The target is a putative homocitrate synthase protein from Nitrososphaerota.

Target sequence: MSIVYVLVACDVGLEKSVIDKLKSVDLVKDIIGVMGSYDILVKLESENSDDLKNIITSKIRKIPDIKTTLTLTVIESQE

Starting minibinder sequence: SREARLVRAFIPTAMRVLRALARMPGVTPRIARYVLRQMTREFQRKNGISDRVAERAFDFTWRQFLRENQ

Folding the sequences together gives this model.
């Protein structure tokens, strides 16, 4: 099981729209609004880490009104 | 200073992300620490923060998070 967290910053006032679109993305398991330099924290999970990479590049990063993302890949065997 | 002001804004943001992360199932302290490290590296890169100040911001934030969860 591979896990990725994505921090998302949105254009001002468009967080709800981006959250709604994220809810429809496959492999997304949780979405939490945050405040500060990022607006949204997204958890993705899959048995196949290549599917996670593909979802991020082909679906998430193409959502309109996202300014930037920070992708955080969990490495279970690392300290 | 400029770095001090930027760090004062970074710490609450990082803490909000760590608190949100801690509410998610399966998040261990190791995962939380890794996330904070990556956020600190990005903050440092974007703002031209010196290594010394970035490490102090990381340590301060991590110790605060541990206090809240221990």
């Amino acid at each position: 099981m591979s896990i990725v967290y994505v921090l998302v910053a949105c254009d001002v006032g468009l967080e709800k729209s981006v959250i709604d679109k994220l809810k429809s993305v496959d492999l997304v398991k949780d979405i939490i609004g945050v405040m500060g330099s990022y607006d949204i924290l997204v958890k993705l999970e899959s048995e196949n880490s290549d599917d996670l990479k593909n979802i991020i590049t082909s679906k998430i990063r193409k959502i309109p009104d996202i300014k930037t993302t920070l992708t955080l890949t969990v490495i279970e065997s690392q300290e | 200073s400029r770095e001090a002001r930027l760090v004062r804004a970074f710490i609450p943001t990082a803490m909000r992300v760590l608190r949100a992360l801690a509410r998610m199932p399966g998040v261990t302290p190791r995962i939380a620490r890794y996330v904070l490290r990556q956020m600190t590296r990005e903050f440092q890169r974007k703002n031209g923060i010196s290594d010394r100040v970035a490490e102090r911001a990381f340590d301060f934030t991590w110790r605060q998070f541990l206090r809240e969860n221990q």

Every structure described here, and every gain, loss or neutral effect, is computed rather than measured.

There is reason to expect that Y34A makes binding neither stronger nor weaker. In the binder's second helix, Tyr34 lies against target Leu72 and Thr73 and hydrogen-bonds to the Thr73 backbone, whereas alanine only grazes target Ile75. Binder Gln38 takes up a bond to the same backbone, which may offset the loss, although the first helix also gives up contacts with target Gly36 and Ile32. Tyrosine stays.

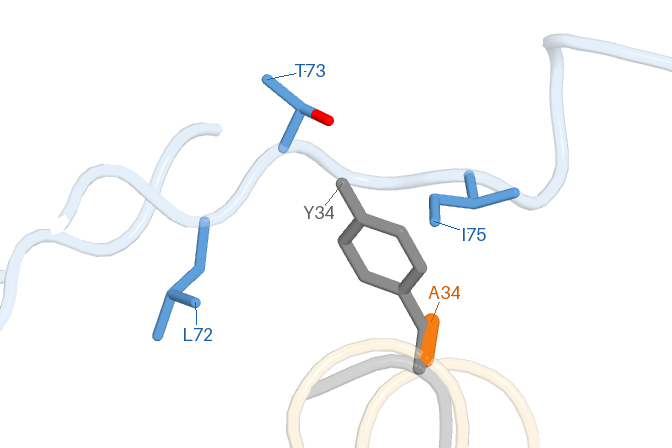
Y34A beside target Leu72, Thr73 and Ile75, with the old side chain gray, the new one orange and target residues blue. In every panel, a dashed line is a polar contact in that particular model; only those that persist from model to model count as bonds in the text.

The I31H variant is predicted to engage the target about as strongly as the starting design. Binder Ile31, also in the second helix, rests on target Val74, and histidine reaches Ile3 and Tyr5 as well. The wider contact may be offset by the cost of placing a polar ring on a largely nonpolar surface. The change is set aside.

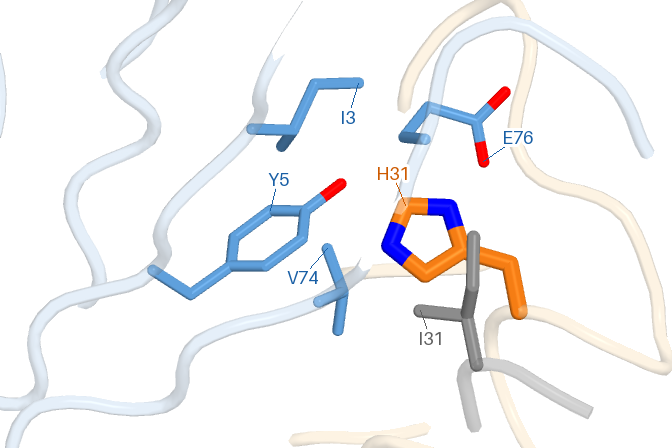
I31H with target Ile3, Tyr5, Val74 and Glu76.

Carrying L21I, the design is probably a weaker binder than the starting one. Leu21 projects from the binder's first helix onto the target's strand residues Tyr5 and Leu41. Isoleucine has the same volume but branches nearer the backbone, so shape may matter here. With no dependable model of the variant complex, that remains an inference. Leucine is retained.

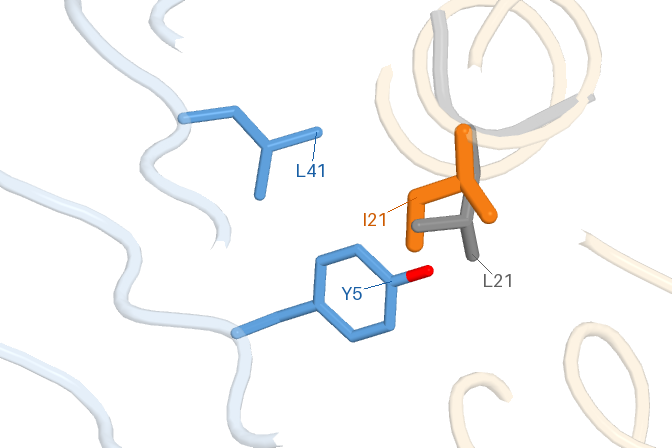
L21I near target Tyr5 and Leu41.

Binding is next evaluated for R16N, which is predicted to help. Arg16 in the binder's first helix leans on Met35 in a target loop. Asparagine preserves that contact and adds a hydrogen bond to the Met35 backbone, plausibly because a short amide is easier to hold in place than a long, flexible arginine. This variant becomes the best design so far.

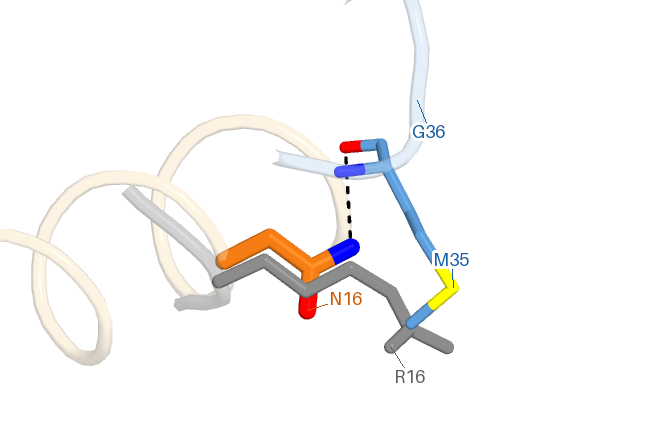
R16N alongside target Met35 and Gly36.

L21Y, when placed in the best design so far, shifts predicted binding sharply for the worse. Binder Leu21 fits against target Tyr5 and Leu41, but the tyrosine variant finds no reliable placement. A larger, hydroxyl-bearing ring may not fit a site that also disfavors the much subtler move to isoleucine. The change is dropped.

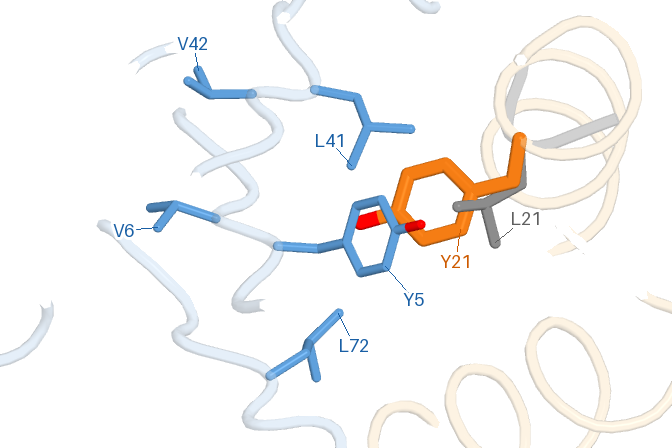
L21Y laid onto the earlier design's pose, among target Tyr5, Val6, Leu41, Val42 and Leu72.

In terms of modelled binding, M39L makes the binder superior to the best design so far. Met39 in the binder's second helix contacts target Leu7, while leucine only brushes Leu7 and Leu70, and binder Ala20 loses touch with target Ile32. These contacts do not explain the gain, though leucine's lower flexibility could contribute. M39L is carried forward.

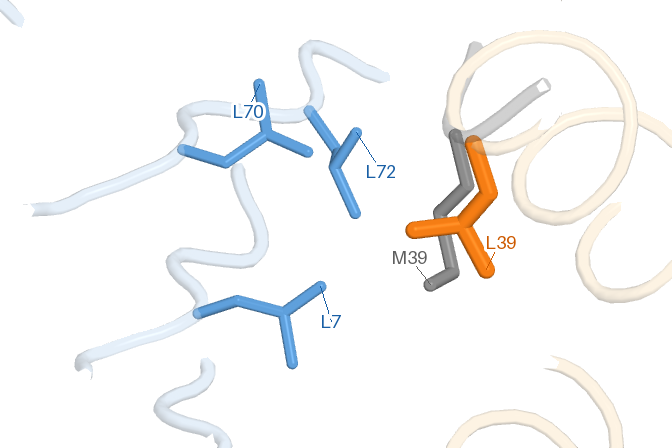
M39L facing target Leu7, Leu70 and Leu72.

M24I and R30M together can be expected to weaken binding. From the binder's loop, Met24 spreads across target Tyr5, Asp30, Ile32, Leu41, Val42 and Lys43. Isoleucine keeps all but Val42, and the backbone of binder Pro25 loses its hydrogen bond to target Lys43. Binder position 30 merely trades a glancing contact with target Glu76 for one with Gln78. A poorer loop fit is a plausible cause, but the variant does not separate the changes, and it is not adopted.

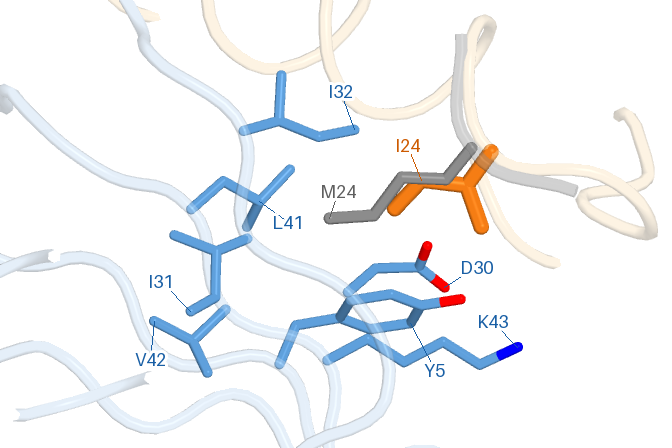
M24I amid target Tyr5, Asp30, Ile32, Leu41, Val42 and Lys43.

The variant combining M24Q and I31W is computed to engage the target far less strongly than the best design so far. Beforehand, binder Met24 covers its broad patch of the target's strands and binder Ile31 touches target Tyr5. Afterward, the bound arrangement is too uncertain to read. Either a polar amide on that patch or the bulk of tryptophan could be responsible, and neither is kept.

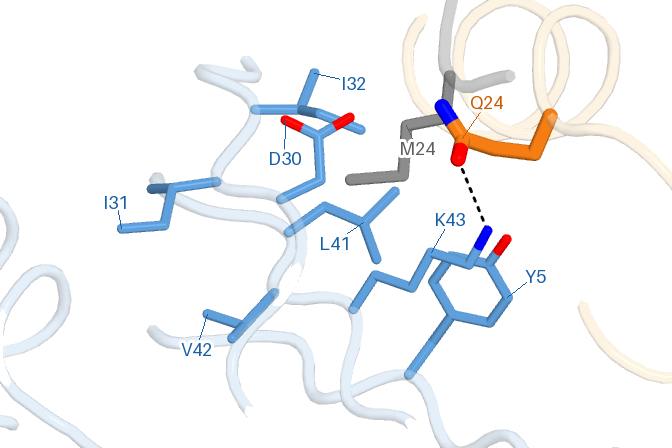
M24Q with target Tyr5, Asp30, Ile32, Leu41 and Lys43.

With E42H, the design is predicted to be a stronger binder than the best so far. Both glutamate and histidine lie against target Leu70 from the second helix, and a mostly uncharged ring may suit that nonpolar neighbor better than a carboxylate does. Other contacts shift too: binder Ala20, Met24 and Val35 gain target Val34, Ile31 and Tyr5, respectively, while the losses include the bond from binder Pro25 to target Lys43. The benefit may therefore be partly indirect. His42 joins the design.

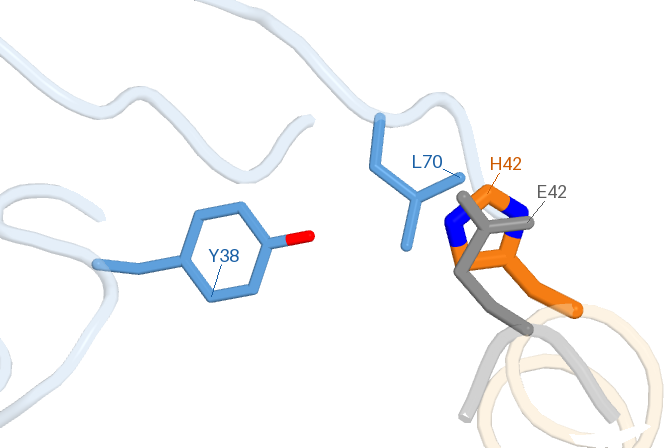
E42H next to target Tyr38 and Leu70.

Evaluated in this background, V35L neither helps nor hurts predicted binding. Val35 in the binder's second helix touches target Tyr5, and leucine extends to Leu72 and Val74 too. The binder's loop regains its bond to target Lys43 and adds a contact with Tyr5, but binder Ala20, Met24 and Ile31 each give up a contact. The exchanges may simply cancel, and the design is left as it is.

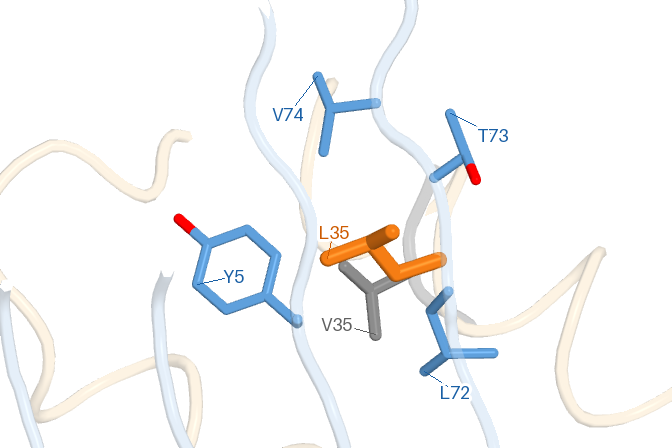
V35L with target Tyr5, Leu72, Thr73 and Val74.

R30M and Y34M, placed together in the best design so far, shift computed binding favorably. Binder Arg30 gives up a salt bridge with target Glu76, and its replacement has no lasting contact with the target. At binder position 34, tyrosine touches target Val74, whereas methionine covers both Val74 and Ile75, and binder Gln38 settles against target Thr73. A pliable nonpolar chain may suit these branched loop residues, although neither change can be credited alone. Both are kept.

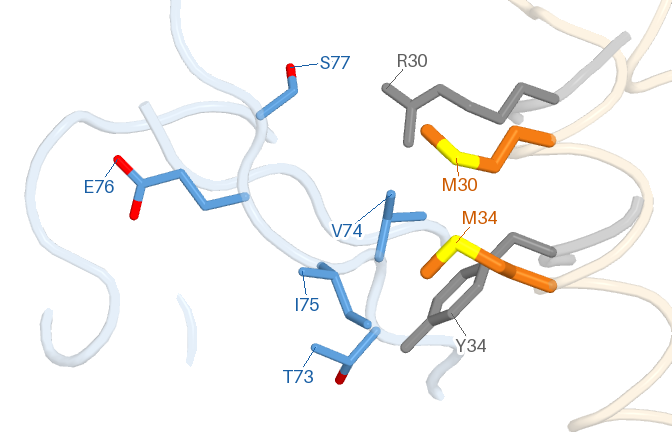
Y34M and R30M along target Thr73, Val74, Ile75, Glu76 and Ser77.

As for predicted binding, L39P makes the binder far inferior to the best design so far. Binder Leu39 has only light contacts with target Leu7, Leu70 and Leu72, yet the proline variant yields no trustworthy complex. Proline lacks the backbone NH needed for helical hydrogen bonding, so it probably distorts the second helix. Leucine remains.

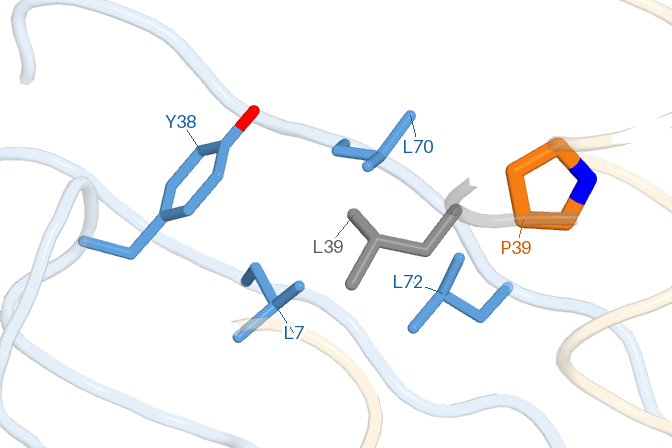
L39P near target Leu7, Tyr38, Leu70 and Leu72.

There is reason to expect that N16Y makes binding much weaker. Tyrosine still contacts target Met35, but the hydrogen bond from binder Asn16 to that residue's backbone disappears. Arginine also lacked this bond, which suggests that the site rewards a compact partner for the backbone, and the ring's bulk may add a further penalty. Asparagine is retained.

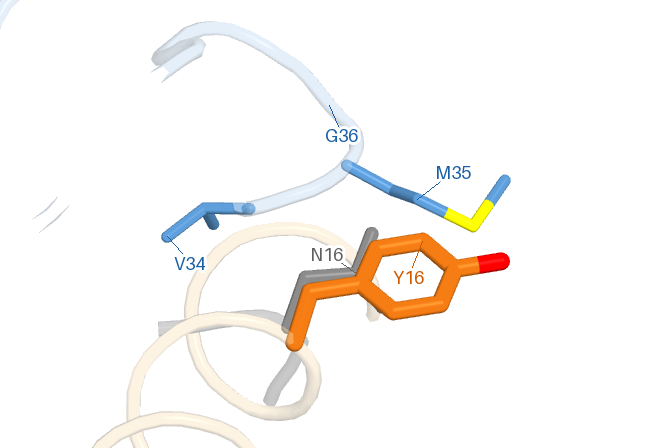
N16Y beside target Val34, Met35 and Gly36.

The V35L variant, now made with binder Met30 and Met34 in place, is predicted to engage the target more strongly than the best design so far. Valine only skims target Tyr5 and Leu72, while the longer leucine sits firmly against both, although binder Ile31 loses Tyr5. The same change was neutral earlier, so its value appears to depend on the neighboring side chains. Leu35 is carried forward.

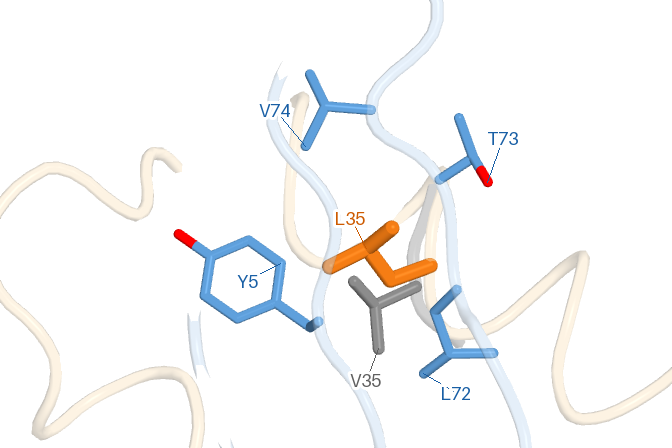
V35L among target Tyr5, Leu72, Thr73 and Val74.

Carrying A20Y and P25Y, the design is expected to be a far weaker binder than the best so far. Binder position 20 moves from target Ile32 to Val34. Where binder Pro25 scarcely reaches target Lys43, tyrosine contacts Tyr5, Asp30, Ile32, Leu41 and Lys43 and hydrogen-bonds to Asp30. However, binder Asn16, Leu21 and Met24 lose their packing against target Met35, Leu41 and Tyr5, respectively. One or both rings may be displacing well-fitted side chains, and the pair is discarded.

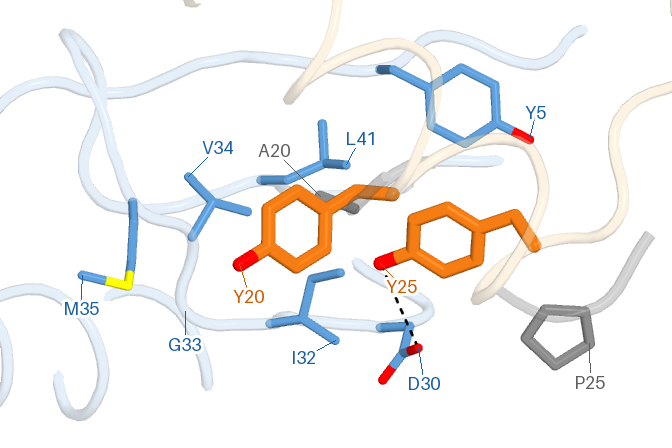
P25Y and A20Y with target Tyr5, Asp30, Ile32, Val34, Met35 and Leu41.

Binding is evaluated for L39T, which is predicted to hurt it. Threonine keeps the faint contacts of binder Leu39 with target Leu70 and Leu72 but no longer reaches Leu7. It is shorter, more polar and less favorable in a helix than leucine or methionine, any of which could account for the decline. The change is not kept.

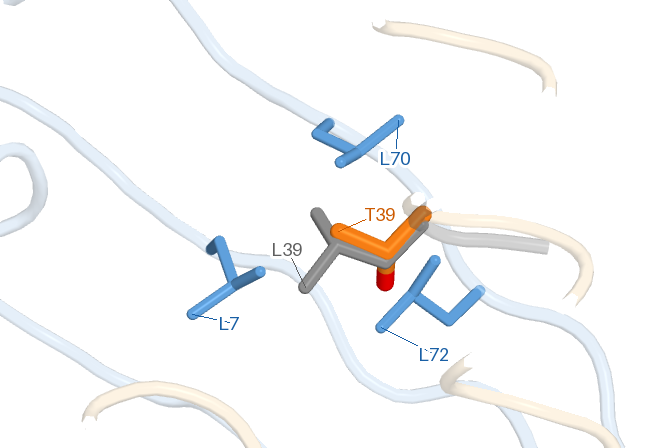
L39T facing target Leu7, Leu70 and Leu72.

The best design overall carries R16N, R30M, Y34M, V35L, M39L and E42H, and is predicted to bind far better than the starting design.

Final sequence: SREARLVRAFIPTAMNVLRALARMPGVTPMIARMLLRQLTRHFQRKNGISDRVAERAFDFTWRQFLRENQ

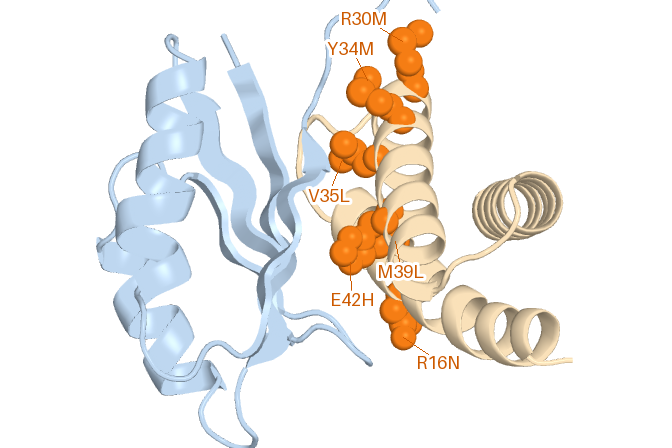
The whole final complex, with the target pale blue, the binder pale orange and the side chains that differ from the start as orange spheres.

The predictions favor a binder that covers the target's strands with well-fitted nonpolar side chains. Binder Leu21 meets target Tyr5 and Leu41, Met24 spans the patch around target Ile32 and Lys43, and Leu35 bridges target Tyr5 and Leu72. That last leucine helps in the presence of binder Met30 and Met34, the latter lying on target Val74 and Ile75. Farther along the second helix, the preferences are for a nonpolar helix former, leucine, at 39 and for histidine over glutamate at 42, beside target Leu70.

Around this core, the favored design hydrogen-bonds to the target's backbone, with binder Asn16 reaching Met35, Arg23 reaching Gly33 and Gln38 reaching Thr73. Of these three binder positions, only 16 is tested directly, and it prefers the short amide. The predictions argue against isoleucine or tyrosine at binder position 21, tyrosine at 16, and proline or threonine at 39. They also disfavor the paired changes that replace Met24 or put tyrosines at 20 and 25, the latter suggesting that new contacts are of little use when they disturb those already in place.